Designing a minibinder against a bacterial copper ion binding protein

The target is a bacterial copper ion binding protein, or possibly one domain of it: MFKLNIEGMSCQHCVNTVTKILESMGNLKNIKVSLEDKAAYFEADKGGDFELIKAKVEEKGYKVTGWEEK

The starting minibinder is: SEDEALEEIRDVVFRILEQGRRHGADAIEVAGRVYEGALELARARGVDPEVANALHDAVHMRIARRGERRISEELLEELKELVEEVLEEARRR

Here is the predicted structure of the unmutated complex.
């Protein structure tokens, strides 16, 4: 499981936007986005394409500050 | 009417933005309040809730591009103009 740290989410629309980006990757499972944690969680068998994910999320005006395996 | 409902949404959103500036609130948090206030009123008045998404997208993106944590007088005026543009587009649907 991976945790993606995201700054700039402030409402459910933000959550929905990030969720749709992660779903669009096509290879991520069990996606959950949390306003409270300022993070998104997902599974990927061989890790995610984190640079592409970061680029897509930041294109919408959020900031990806890091990621970690949990 | 839909026009009257959209004007009420504009008025609520303007008030949220003005209060955010007056109280020195974090600009990103104010964008979230814009979404929530617009959505609540859109639902109460039978307006397409996509209007709330569009309002948040415009306001949030402008705040993010300016990089300001507080709403300056100049930013407030820019955000109000963006809100008007979003609502004008909604009227044409």
């Amino acid at each position: 499981m991976f945790k993606l740290n995201i700054e700039g989410m402030s409402c459910q629309h933000c959550v929905n936007t990030v969720t749709k980006i992660l779903e669009s990757m096509g290879n991520l499972k069990n996606i959950k986005v949390s306003l409270e944690d300022k993070a998104a969680y997902f599974e990927a068998d061989k890790g995610g394409d984190f640079e592409l994910i970061k680029a897509k999320v930041e294109e919408k005006g959020y900031k990806v500050t890091g990621w970690e395996e949990k | 009417s839909e026009d009257e409902a959209l004007e009420e949404i504009r008025d609520v959103v303007f008030r949220i933005l003005e209060q955010g500036r007056r109280h020195g609130a974090d600009a990103i948090e104010v964008a979230g309040r814009v979404y929530e206030g617009a959505l609540e009123l859109a639902r109460a008045r039978g307006v397409d809730p996509e209007v709330a998404n569009a309002l948040h997208d415009a306001v949030h993106m402008r705040i993010a591009r300016r990089g300001e944590r507080r709403i300056s007088e100049e930013l407030l005026e820019e955000l109000k103009e963006l809100v008007e543009e979003v609502l004008e587009e909604a009227r044409r649907r």

All structures and binding outcomes here are computed predictions, not measurements.

What happens when binder helix 2 receives Ile28Val, Gly32Glu and Tyr35Phe? Predicted affinity falls sharply from that of the starting design, which remains the incumbent. Originally, Ile28 rests against target Gly8, Ile28 and Gly32 make backbone hydrogen bonds to target Ser10, and Tyr35 lies against target Cys11 and His13. The mutant cannot be placed reliably, though glutamate may crowd the close approach that glycine allows.

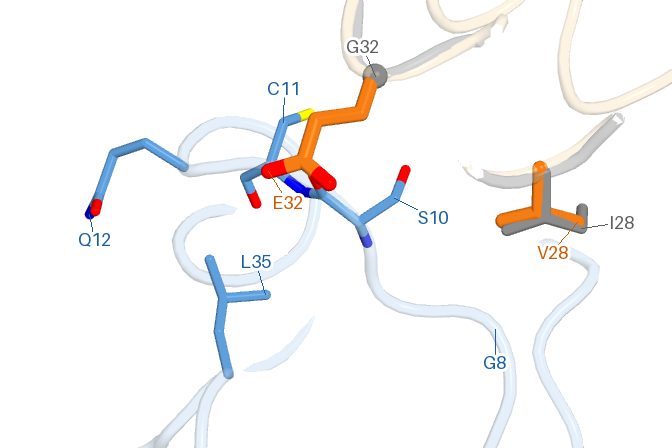
Gly32Glu and Ile28Val overlaid on the earlier pose near target Gly8, Ser10 and Cys11, with old side chains gray, new ones orange and target residues blue. These views use one predicted model apiece and draw its polar contacts as dashes; some don't hold up in repeat predictions, and the text doesn't count them.

How does the binder fare with Tyr35Leu in helix 2 and Asn53Ser in helix 3? It ranks far worse. Both original residues meet target His13, Asn53 through packing and a hydrogen bond. The smaller replacements may not reach as well, but the mutant has no dependable pose to confirm this.

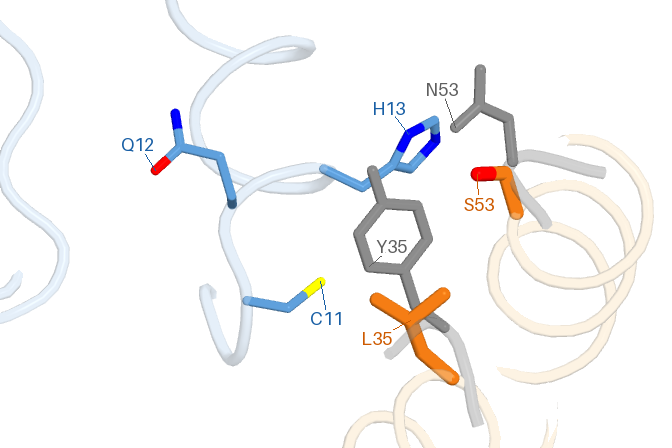
Tyr35Leu and Asn53Ser beside target Cys11, Gln12 and His13.

What about Gly32Ser with Tyr35Asn, both in helix 2? The result is a large predicted loss, and the binding geometry is uncertain. Serine adds bulk beside target Ser10, while asparagine replaces the aromatic surface against target Cys11 and His13 with a short polar group. Either could be responsible.

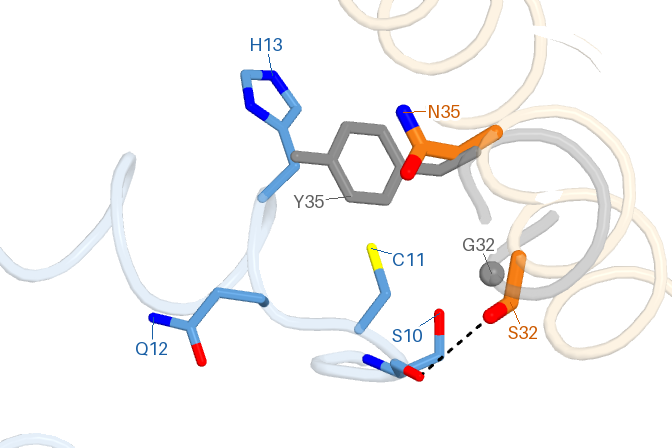
Gly32Ser and Tyr35Asn near target Ser10, Cys11 and His13.

What follows from Asp57Thr and Met61Trp in helix 3? Computed binding goes down. Asp57 hydrogen-bonds to target His13, which threonine only grazes, and Met61's packing against target Lys60 gives way to a faint tryptophan contact with target Glu59. Binder His56 gains a hydrogen bond to His13, but Asn53 loses its own, and binder His60 loses one to the Lys60 backbone. The incumbent stays.

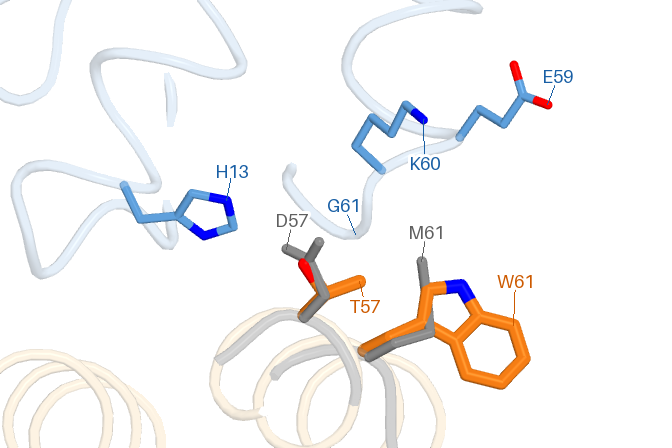
Asp57Thr and Met61Trp with target His13, Glu59 and Lys60.

Where do Ala25Leu in a loop, Leu39Val in helix 2 and Ala64Val in helix 3 leave the binder? Predicted affinity rises, and this mutant becomes the incumbent. Positions 25 and 39 have no lasting target contact before or after. Val64 sits against target Gly61 as alanine did, perhaps filling the space better. Binder His56 gains packing with target Cys14, while His60 loses its hydrogen bond to the target Lys60 backbone. No single substitution can be credited.

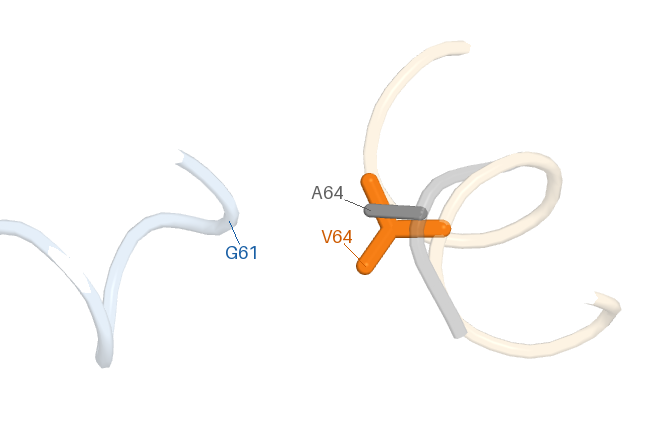
Ala64Val beside target Gly61.

What is the effect of Tyr35Trp in helix 2 with Arg65Lys in helix 3? There is a large predicted gain, and both are carried forward. Tryptophan keeps tyrosine's contacts with target Cys11 and His13 and also reaches Gln12, while neither residue at binder position 65 steadily touches the target. The broader ring is the likelier cause, although it is not tested alone.

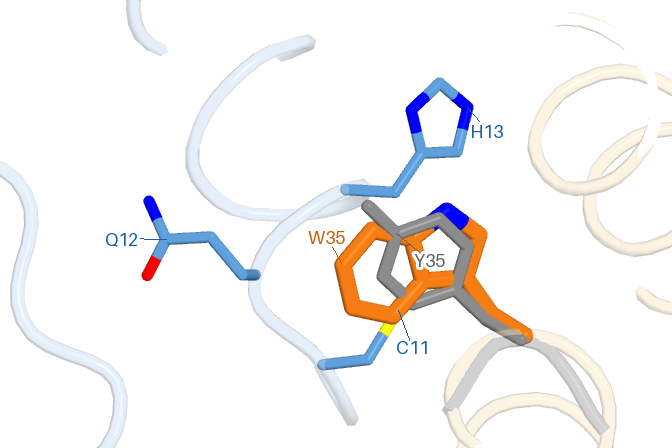
Tyr35Trp against target Cys11, Gln12 and His13.

How do Ile28Met in helix 2 and Asn53His in helix 3 compare with the new incumbent? They rank far worse. Methionine keeps the backbone hydrogen bond to target Ser10 but gives up isoleucine's packing against Gly8. Histidine still leans on target His13 but lacks asparagine's hydrogen bond. Binder His56 also loses contact with target Cys14, and His60 its bond to the target Gly61 backbone, suggesting a wider disturbance.

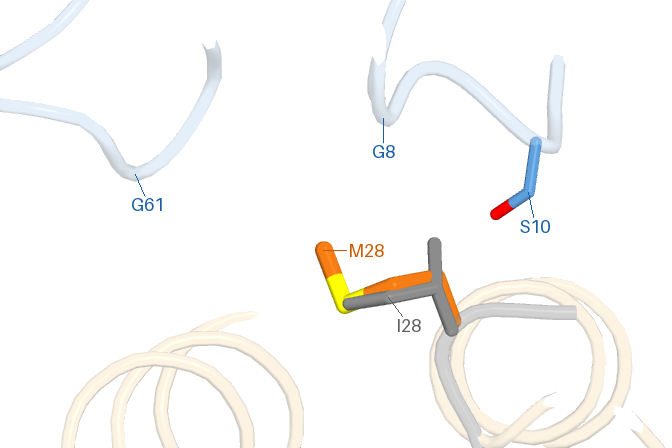
Ile28Met near target Gly8, Ser10 and Gly61.

What comes of Glu29Gln in helix 2 with His60Gln and Val64Glu in helix 3? The set is predicted to be harmful. Position 29 still only brushes target Ser10. In the incumbent, binder His60 hydrogen-bonds to the backbones of target Lys60 and Gly61; glutamine bonds to Gly8 and Gly61 instead and retains packing against Gly61 and Tyr62. Glu64 keeps valine's contact with Gly61, though a charge may suit that spot poorly, and binder Met61 loses its packing against Lys60.

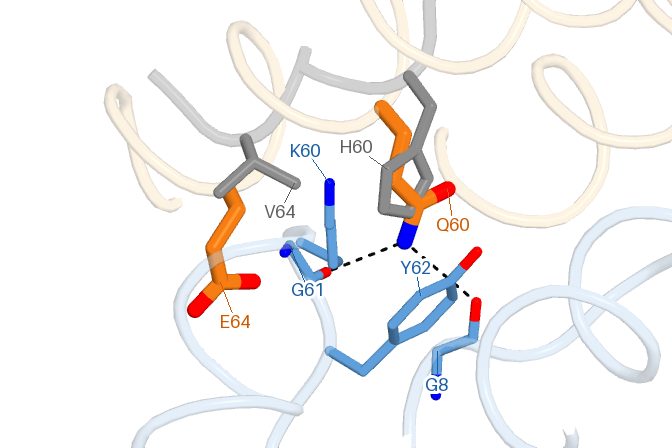
His60Gln and Val64Glu with target Gly8, Lys60, Gly61 and Tyr62.

What does pairing Gly32Asp in helix 2 with Asn53Ser in helix 3 do? Computed binding drops steeply, with no trustworthy pose. Aspartate puts bulk and charge where the binder backbone meets target Ser10, and serine may be too short to replace asparagine's hydrogen bond to target His13.

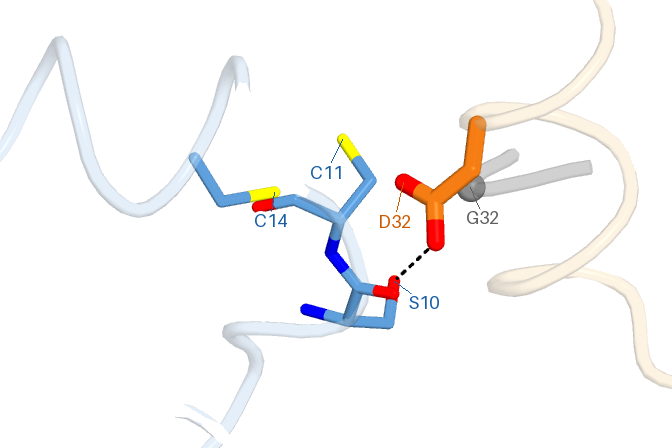
Gly32Asp near target Ser10, Cys11 and Cys14.

How do Gly32Ala and Glu36Arg in helix 2 perform? Predicted affinity falls a long way. Alanine presses against target Ser10 without glycine's backbone hydrogen bond, and arginine loses glutamate's light touch on Ser10 and Cys11. Packing also disappears between binder His56 and target Cys14, and between binder His60 and target Gly61. Even a methyl group at position 32 may hold the partners apart, though Arg36 could contribute.

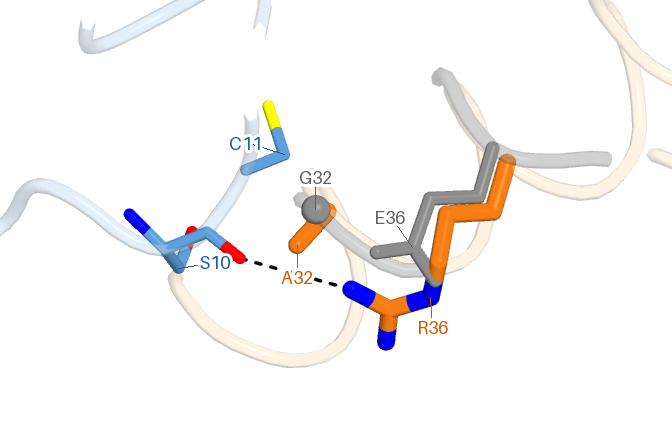
Gly32Ala and Glu36Arg beside target Ser10 and Cys11.

What if helix 3 takes His56Asn, His60Arg and Val64Ser? The mutant ranks far below the incumbent, and its placement is unresolved. It replaces the ring against target His13 and Cys14, the ring against target Gly61 and Tyr62, and the nonpolar side chain against Gly61. Losing these compact packing surfaces together is a plausible explanation.

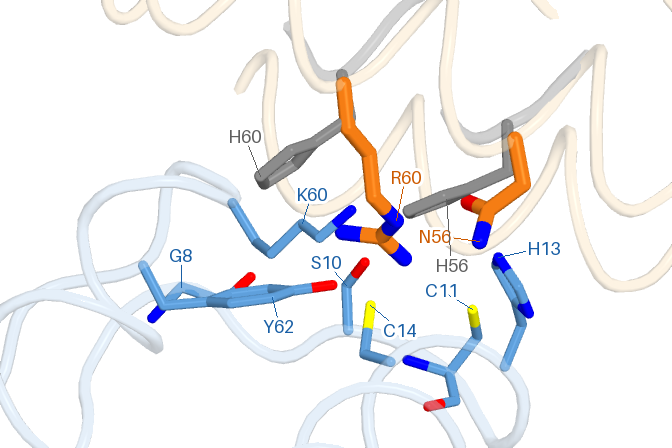
His56Asn and His60Arg overlaid on the earlier pose near target His13, Cys14, Lys60 and Tyr62.

What results from Glu36Ala in helix 2 and Asp57Ser in helix 3? A large loss is predicted. Alanine drops the marginal contacts with target Ser10 and Cys11, and serine hardly reaches target His13, which aspartate both packed against and hydrogen-bonded. Binder Asn53 loses its bond to His13 too. Binder His56 gains one and meets Cys11, but stops packing against His13 and Cys14. As with Thr57, this rearrangement appears not to compensate.

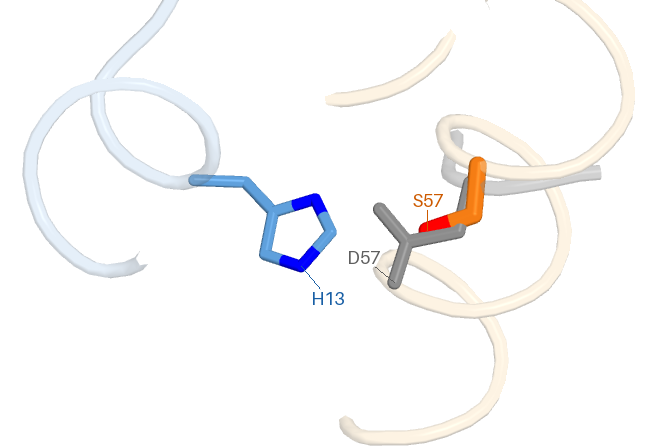
Asp57Ser beside target His13.

How does helix 2 respond to Ala31Thr and Gly32Met? Computed binding goes down sharply, and no convincing pose emerges. Ala31 only skims target Ser10, while Gly32 bonds to it through the backbone. Enlarging both probably obstructs that approach, consistent with the other replacements of Gly32.

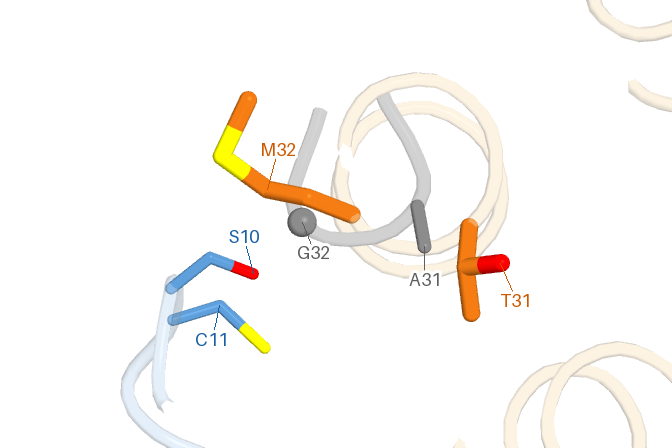
Ala31Thr and Gly32Met near target Ser10 and Cys11.

What about Asn53Leu and Asp57Leu in helix 3? The pair is predicted to be very harmful, leaving the complex poorly defined. Leucine is close to both original residues in size, but its side chain cannot make their hydrogen bonds to target His13. That histidine seems to need polar partners as well as packing.

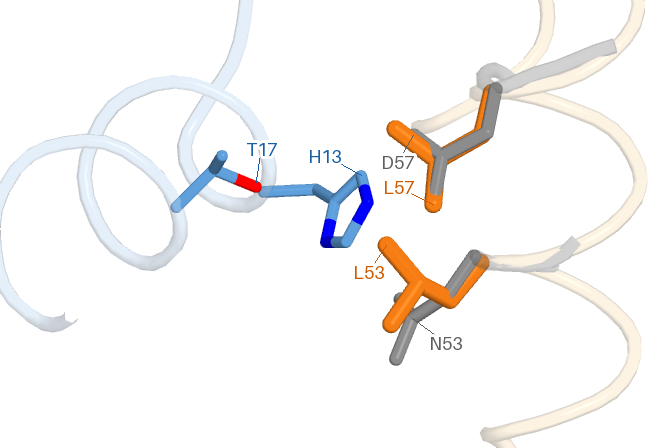
Asn53Leu and Asp57Leu overlaid on the earlier pose near target His13 and Thr17.

Where does a mutant with Glu29Asp and Trp35Leu in helix 2 and His60Tyr in helix 3 stand? It ranks far worse and has no reliable pose. Glu29 offered little contact, but leucine removes the broad ring covering target Cys11, Gln12 and His13. That alone could explain the result, so it says little about tyrosine in the binder His60 site by target Gly61 and Tyr62.

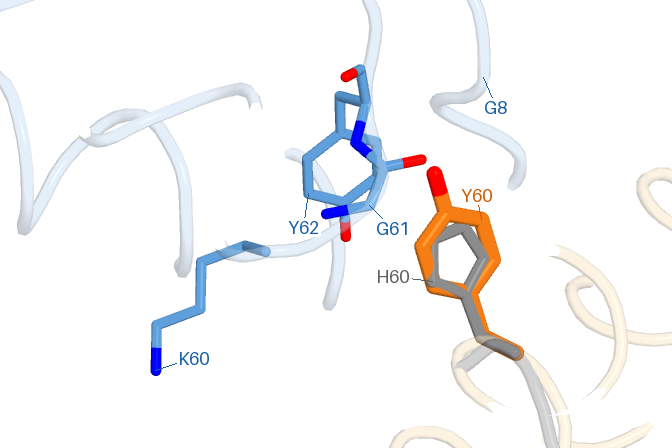
His60Tyr overlaid on the earlier pose near target Gly8, Lys60, Gly61 and Tyr62.

What happens with Glu29Tyr in helix 2 and His60Phe in helix 3? Computed binding goes up, making this the incumbent. Tyr29, like glutamate, scarcely meets target Ser10. Phenylalanine gives up histidine's hydrogen bonds to the target Lys60 and Gly61 backbones, but keeps packing against Gly61 and Tyr62 and adds Gly8. Binder Arg33 also gains a hydrogen bond to the Ser10 backbone. Nonpolar packing may outweigh the lost bonds, though the two substitutions are not separated.

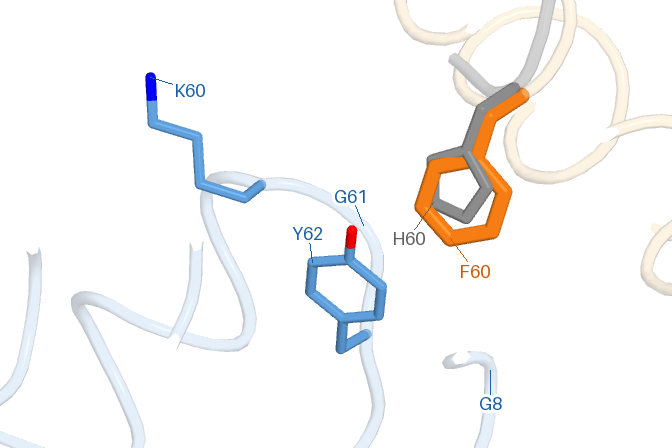
His60Phe against target Gly8, Lys60, Gly61 and Tyr62.

What is the outcome of Arg33Phe in helix 2 with Met61Arg in helix 3? Predicted affinity falls, so neither is kept. Phenylalanine cannot supply arginine's hydrogen bond to the target Ser10 backbone, and Arg61 loses methionine's slight contacts with target Glu59, Lys60 and Gly61. Neither new residue settles against the target.

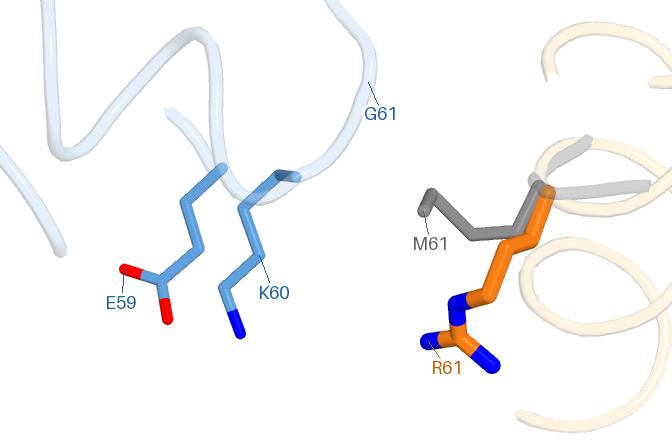
Met61Arg near target Glu59, Lys60 and Gly61.

How do Asn53Tyr, Asp57Asn and Met61Asn in helix 3 fare? They bring a large predicted loss, with no clear binding arrangement. Met61 is peripheral, but both hydrogen-bond partners of target His13 change. Tyrosine may be too bulky, and asparagine lacks aspartate's charge.

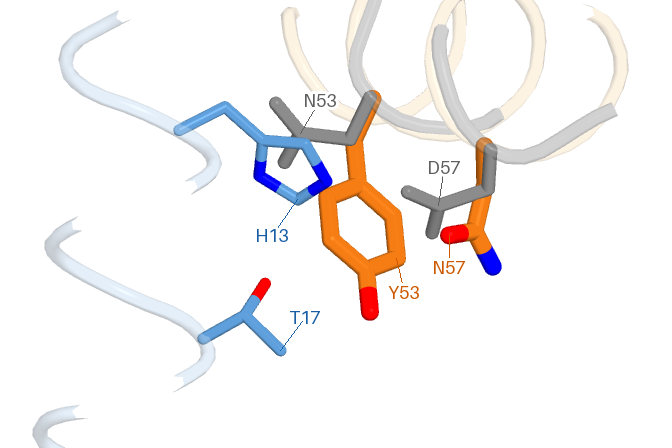
Asn53Tyr and Asp57Asn overlaid on the earlier pose near target His13 and Thr17.

The best design overall carries Ala25Leu, Glu29Tyr, Tyr35Trp, Leu39Val, His60Phe, Ala64Val and Arg65Lys. It ranks far better than the start and has a confidently predicted interface.

Its sequence is: SEDEALEEIRDVVFRILEQGRRHGLDAIYVAGRVWEGAVELARARGVDPEVANALHDAVFMRIVKRGERRISEELLEELKELVEEVLEEARRR

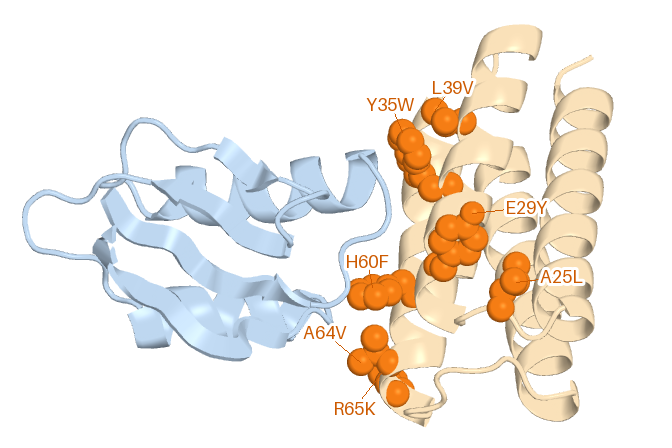
The final complex, with the target pale blue, the binder pale orange and side chains that differ from the start as orange spheres.

On binder helix 2, the predictions favor Ile28 against target Gly8, glycine at position 32 for a close backbone approach to Ser10, and Arg33 as a hydrogen-bond donor to the Ser10 backbone. Position 35 appears to want a broad aromatic side chain, with tryptophan spanning target Cys11, Gln12 and His13.

On helix 3, they favor the polar pair Asn53 and Asp57 bonding to target His13, with His56 packed against His13 and Cys14. Further along, they favor nonpolar packing, with Phe60 against target Gly8, Gly61 and Tyr62, and Val64 against Gly61.

The changes to avoid are adding a side chain at binder position 32, shrinking the ring at 35, replacing Asn53 or Asp57, and probably making 64 polar. Because every mutant combines substitutions, these preferences are inferences, best supported where several different replacements point the same way.